Interviewer: The target is the Hsp90 co-chaperone HCH1 from Saccharomyces cerevisiae: MVVLNPNNWHWVDKNTLPWSKDYLNGKLTSLSTVSSDGKSKIELTQVSSITGDSNVSQRKGKPICYFDLQLSMNVKVTNLDTNKDDEDDDGILADGKLEIPEFMHDESDIPILSQGFDAFDGLVRSEFVPKVVETLLKYQDDLIKEHSKDIQV

The starting minibinder is: SPQFWRELRSFAGQVEAVAAKGPEGIEEIIATIKEIESIRDKIRALVRRIFKEPLADERLELLDGLFALLLILRRKKRMLMKKLKIALEAQQ

Computed backbone of the complex, before any changes:
Amino acid sequence: MVVLNPNNWHWVDKNTLPWSKDYLNGKLTSLSTVSSDGKSKIELTQVSSITGDSNVSQRKGKPICYFDLQLSMNVKVTNLDTNKDDEDDDGILADGKLEIPEFMHDESDIPILSQGFDAFDGLVRSEFVPKVVETLLKYQDDLIKEHSKDIQV
Amino acid sequence: SPQFWRELRSFAGQVEAVAAKGPEGIEEIIATIKEIESIRDKIRALVRRIFKEPLADERLELLDGLFALLLILRRKKRMLMKKLKIALEAQQ
């Protein structure tokens, strides 16, 4: 087939960073889990930074992507032991950060740095970080699917 | 653009050189990681510049090359971070 694909010339290169920021913010801030011992809740409360580049292009009629993203996220660990006294106790056990210095297309190894969790760092890394990784691993396919809908008419 | 191709070739040489290093001491390992991060940041800046250019017919080849270099740097850095951890633990 034609290498340039004249029907989609102006669709060959989409800046998808704005969409990606909305997508990742929505998916990541919905993440929470209860610790395996039932005593703690771990929540991703804010995506404080998403920087880098994200693009969808077309090669020989097929959508492809290029992205290199850096993320910073706030995560809170709270006590689920119901004190019922209740509204005066915010129950915060830790309030720390997850940093992703390198999130790149076609790469499933996503380094995540944790800081500020102190005694709860092990809990966060063992019981929450895998859920963050699982969410991020869905991004590439969703990115391509969303931005290729009207390219192949 | 001949300029982008010259920059890509220059970065390829720098990445090859740093990837070939085998630092053994803690200070050498740290210095090599910092060198990798410096090259990575410069490659990221070039990628951003390329995305701003309307160079439809060569743009994808340039991006393929630059992201291949970023991947090499990332893998070398992770190997060195593991080596650094081992070296630091051996100091105890």

Designer: Every structure and binding effect here is a computer prediction, not a measurement.

Interviewer: How does the binder's Asp64→Asn variant fare compared with the starting design?

Designer: It is predicted to fare far worse. Asp64, on helix 3, forms a salt bridge with target Arg59 and a hydrogen bond with target Tyr66. The variant has no reliable pose, but asparagine is nearly the same size and neutral, which suggests that the charge matters.

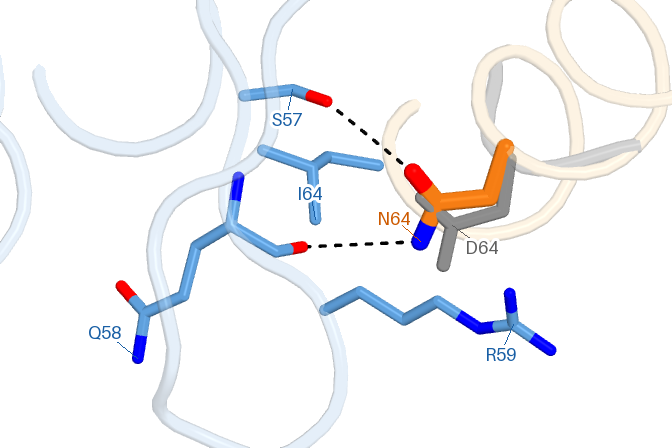
Asp64→Asn near target Ser57, Gln58, Arg59 and Ile64, with the previous binder laid onto the new pose, the old side chain gray, the new one orange and target residues blue. Each close-up shows one of several predicted models, with close polar atoms joined by dashes; the description keeps to bonds found in a majority of the models.

Interviewer: Summarise the binding consequence of Asp64→Ile.

Designer: Greatly reduced binding in the prediction, so the start remains the parent. Isoleucine rests against target Arg59 but makes neither of aspartate's polar interactions. Binder Arg48 also loses its salt bridge to target Asp53, and new contacts elsewhere with target Asp53 and Asn5 apparently cannot compensate.

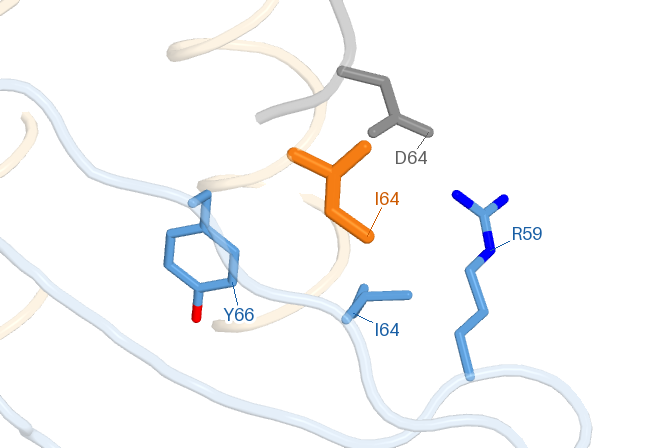
Asp64→Ile beside target Arg59, Ile64 and Tyr66.

Interviewer: Suppose someone swaps Phe51→Arg, Arg59→Lys and Leu60→Glu into the binder. Is that an upgrade?

Designer: No, a large predicted downgrade. In the parent, Phe51 lies against target Asp53, Asn55 and Tyr66, binder Arg59 pairs with target Asp13, and Leu60 nestles against target Arg59, Ile64 and Tyr66. Putting charges at two hydrophobic contacts plausibly hurts, but the new placement is uncertain and the edits cannot be separated.

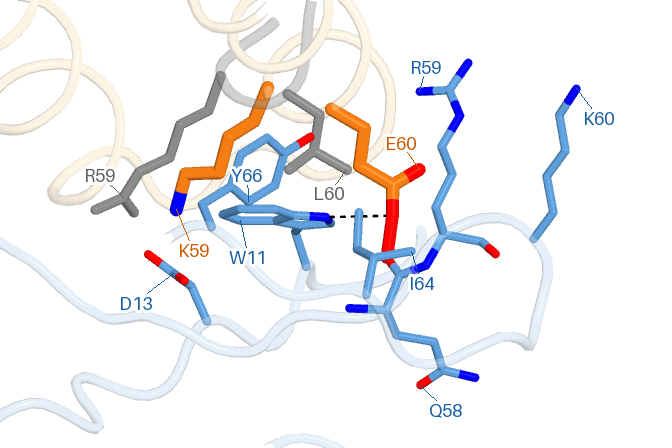
Leu60→Glu and Arg59→Lys with target residues including Trp11, Asp13, Arg59 and Tyr66.

Interviewer: Would Arg74→Met strengthen the binder's grip?

Designer: Yes, it strengthens predicted binding, and this becomes the parent. On helix 3, Arg74 makes a salt bridge with target Glu102 and a hydrogen bond to the backbone of target Asp109. Methionine gives up both bonds and fits against target Glu102, Met104 and Glu107. Despite the nearby acids, a flexible nonpolar chain seems to suit this spot.

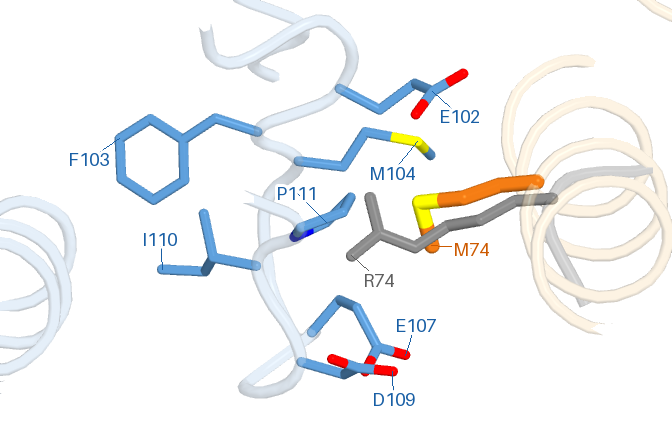
Arg74→Met among target Glu102, Met104, Glu107, Asp109 and Pro111.

Interviewer: How does Arg78→Gln compare with that parent?

Designer: Far worse, by the prediction. One turn along from Met74, Arg78 touches target Pro111 and holds target Asp109 through a salt bridge and a hydrogen bond to its backbone. The variant cannot be placed with confidence. Glutamine is shorter and uncharged, so it probably cannot maintain that hold.

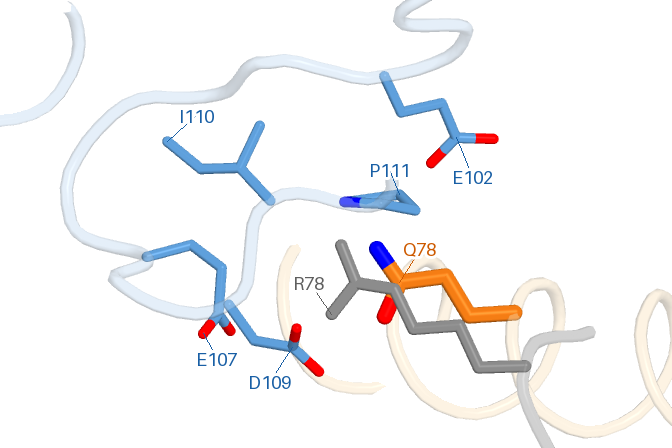
Arg78→Gln near target Glu107, Asp109 and Pro111.

Interviewer: What do Asp64→Leu, Lys77→Met and Arg78→Tyr together mean for binding?

Designer: Sharply reduced binding is predicted, with no dependable pose. The original residues form salt bridges with target Arg59, Glu102 and Asp109, respectively, and all the replacements are neutral. That fits the single edits at 64 and 78, but tells us little about Lys77 alone.

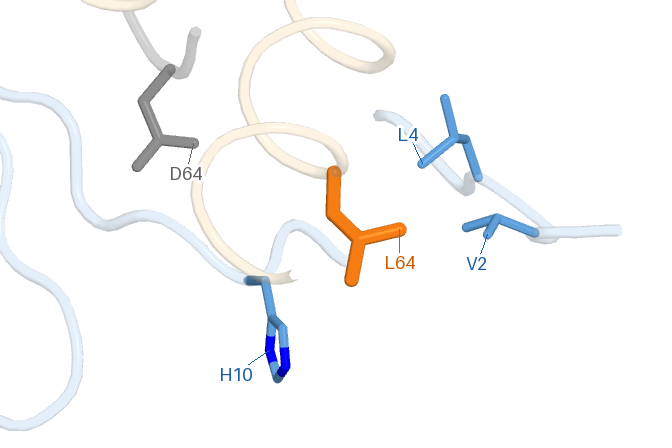
Asp64→Leu near target Val2, Leu4 and His10, with the parent laid onto the new pose.

Interviewer: Suppose Leu55→Pro goes in. Would that be an upgrade?

Designer: Yes, a predicted upgrade, carried forward alongside Met74. Leu55 sits in the loop between helices 2 and 3 and makes no consistent contact, whereas proline settles against target Trp11 and Asp13. Proline rings often pack well on aromatic side chains, and this one may also stiffen the loop.

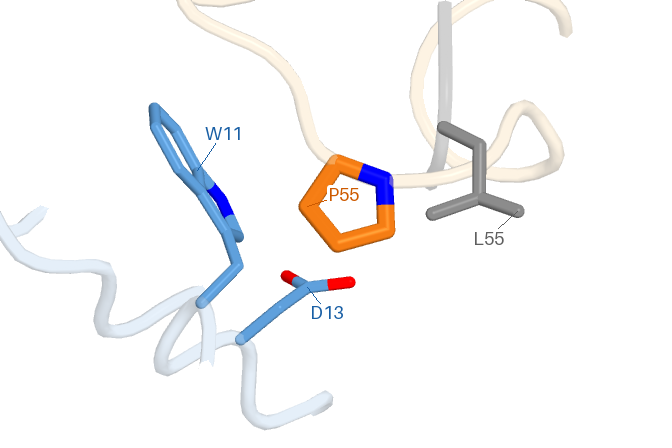
Leu55→Pro beside target Trp11 and Asp13.

Interviewer: Would Arg40→Gln, Leu60→Met and Asp64→Asn tighten the grip?

Designer: No, the modelled grip is much weaker. At position 40, on helix 2, a salt bridge to target Glu102 becomes a hydrogen bond. Met60 only grazes the patch that leucine fits against. Asn64 keeps the hydrogen bond to target Tyr66 but loses the bridge to target Arg59, which binder Asp57 picks up. Asp64→Asn is damaging alone, so the others' share is unclear.

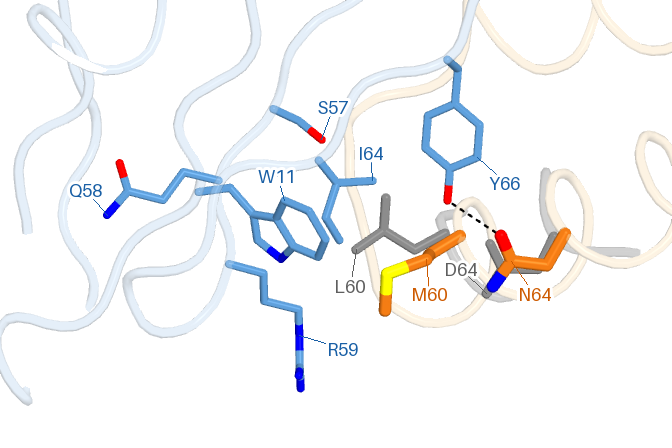
Leu60→Met and Asp64→Asn near target Trp11, Arg59, Ile64 and Tyr66.

Interviewer: How does a variant with Arg44→Thr, Leu60→Ile and Arg75→Lys fare?

Designer: Much worse in the prediction, and its position on the target is unresolved. In the parent, Arg44 pairs with target Asp68, touches target Gln70 and hydrogen-bonds to the backbone of target Pro101, while Arg75 pairs with target Glu107. Threonine lacks arginine's reach and charge, and isoleucine's branching may fit Leu60's patch poorly, but no single edit can be blamed.

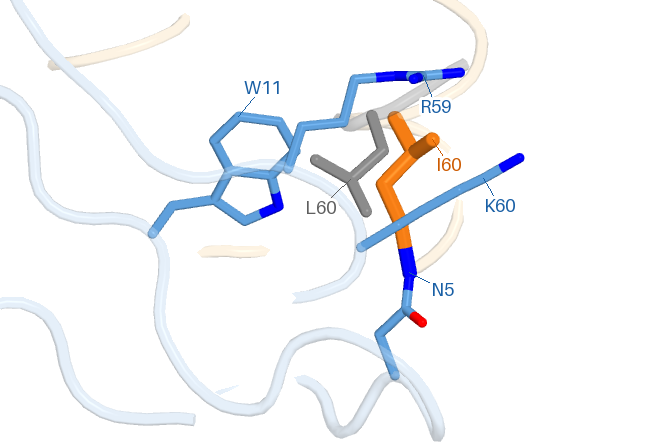
Leu60→Ile near target Asn5, Trp11, Arg59 and Lys60, with the parent laid onto the new pose.

Interviewer: Sum up the effect of Phe51→Met, Leu60→Gln and Arg78→Gln.

Designer: Computed binding falls steeply, and no trustworthy pose emerges. The edits remove an aromatic ring and a hydrophobic side chain from around target Tyr66, plus the charge facing target Asp109. Given its effect alone, Arg78→Gln could be enough to explain this.

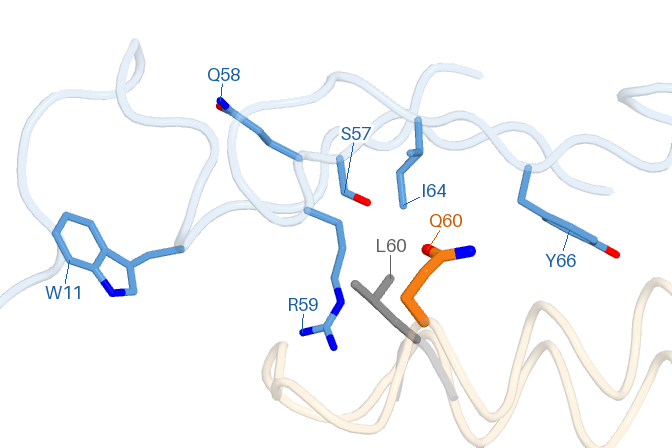
Leu60→Gln near target Trp11, Arg59, Ile64 and Tyr66.

Interviewer: Would swapping in Leu71→Lys be an upgrade?

Designer: No, the prediction is more of a wash, and the parent stays. Leu71, on helix 3, leans on target Glu107. Lysine instead lies along target Met104 and hydrogen-bonds to the backbone of target His105. Elsewhere, binder Glu61 gains a salt bridge to target Arg59, while Pro55 loses touch with target Asp13. The gains and losses may cancel.

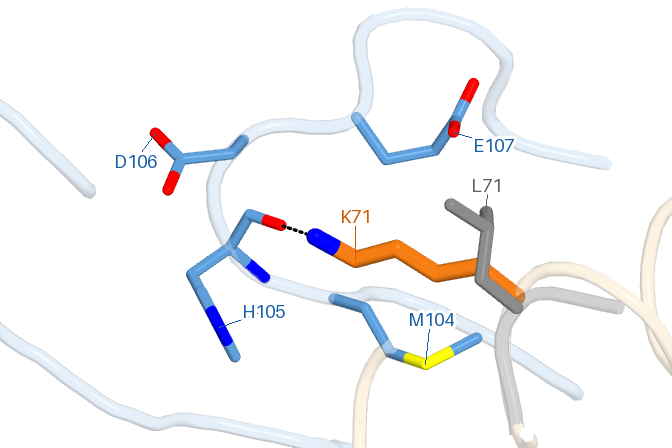
Leu71→Lys beside target Met104, His105, Asp106 and Glu107.

Interviewer: Does Leu70→Lys strengthen the hold on the target?

Designer: No, predicted binding stays roughly where it is, so Leu70 remains. Lysine preserves this helix 3 position's contact with target Met104 and adds a salt bridge to target Asp68. That acid already pairs with binder Arg44, so a second partner may add little.

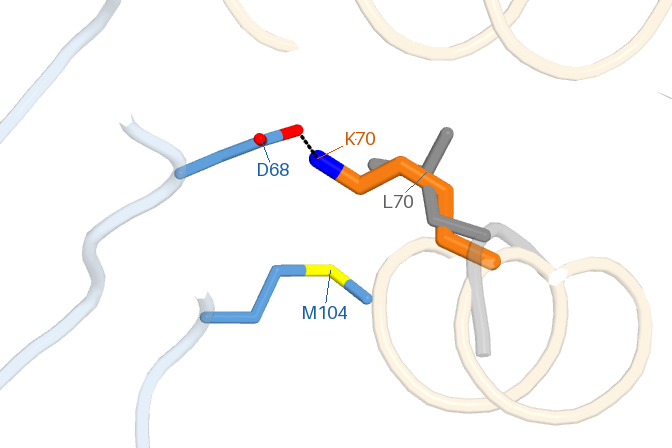
Leu70→Lys beside target Asp68 and Met104.

Interviewer: How do Val47→Ala, Leu60→Glu and Arg78→Ser fare against the parent?

Designer: They are predicted to fare far worse, with no convincing placement. Val47, on helix 2, only brushes target Asp53. Likelier causes are the acid in Leu60's largely hydrophobic site and a serine that cannot replace Arg78's bridge to target Asp109, though this variant isolates neither.

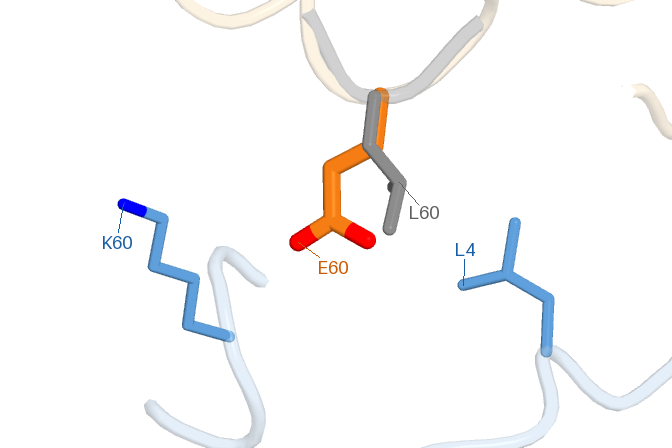
Leu60→Glu near target Leu4 and Lys60, with the parent laid onto the new pose.

Interviewer: What is the binding consequence of Glu61→Asp?

Designer: Greatly reduced binding, as computed, and an uncertain pose. Glu61, early in helix 3, makes only glancing contact with target Arg59, and aspartate keeps its charge. The contacts don't explain this result, although aspartate's lower helix propensity might contribute.

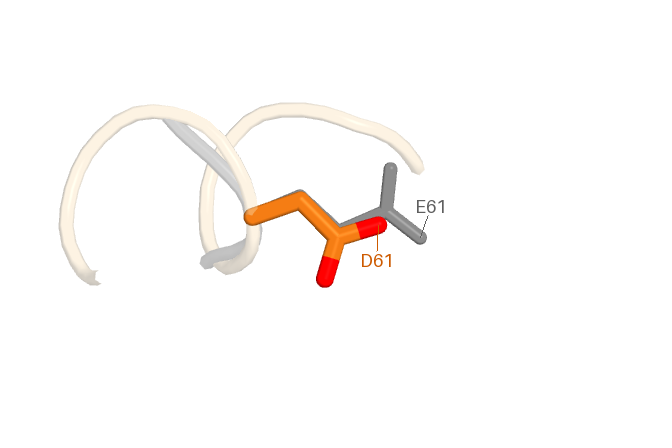
Glu61→Asp with the parent laid onto the new pose and no target residue near enough to draw.

Interviewer: Suppose Ala56→Ser, Leu71→Lys and Met81→Arg go in together. An upgrade?

Designer: Yes, a predicted upgrade, and all three are kept. Lys71 again trades target Glu107 for Met104 and the His105 backbone. Neither loop position 56 nor helix 3 position 81 has a lasting contact, before or after. Binder Arg40 gains packing against target Glu102, and Met74 against target Pro111. Since Leu71→Lys alone is about neutral, the gain seems to need at least one of the other edits, for reasons the contacts leave open.

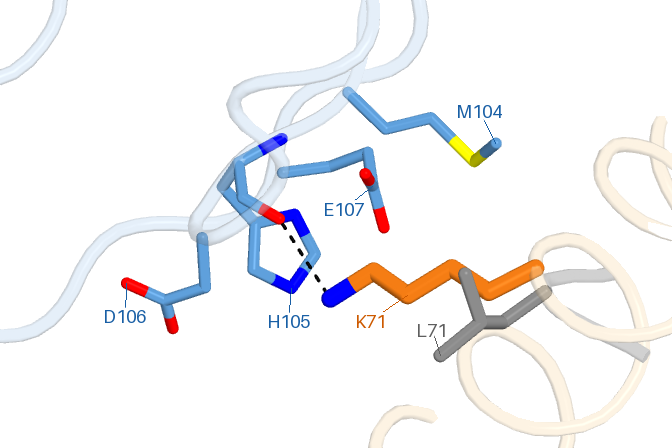
Leu71→Lys in the combined variant, beside target Met104, His105, Asp106 and Glu107.

Interviewer: Which design is best overall?

Designer: The one carrying Leu55→Pro, Ala56→Ser, Leu71→Lys, Arg74→Met and Met81→Arg. It ranks far above the start and has a confidently predicted interface: SPQFWRELRSFAGQVEAVAAKGPEGIEEIIATIKEIESIRDKIRALVRRIFKEPPSDERLELLDGLFALLKILMRKKRMLRKKLKIALEAQQ

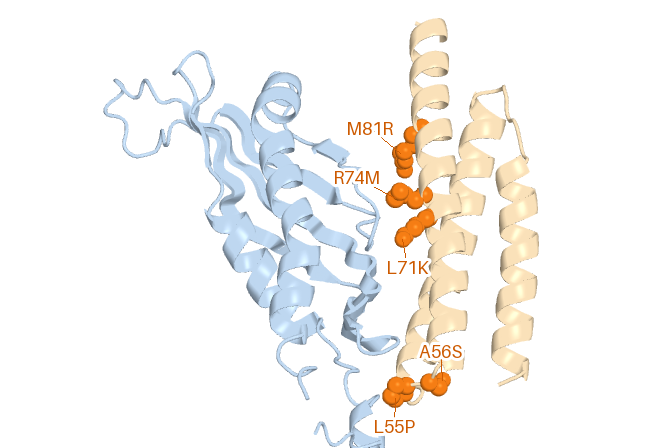
The whole final complex, with the target pale blue, the binder pale orange and side chains that differ from the start as orange spheres.

Interviewer: What does this target want from a binder?

Designer: The predictions favor a hydrophobic centre surrounded by matched charges. Binder Phe51, Leu60, Leu63 and Phe67 gather around target Tyr66, while binder Phe67, Leu70, Lys71 and Met74 cover target Met104. Methionine is preferred to arginine at 74, and proline to leucine at 55. Positions 70 and 71 accept either leucine or lysine.

Among the charges, the clearest cases are aspartate at 64, facing target Arg59, and arginine at 78, facing target Asp109. Long basic side chains also meet the target's other acids: 40 and 77 at Glu102, 44 at Asp68, 48 at Asp53, 59 at Asp13 and 75 at Glu107, though none of these is edited alone.

The predictions argue against neutralising 64 or 78, or shortening Glu61. Leu60 is also safest kept, since every variant replacing it ranks far worse, although always in company with other edits.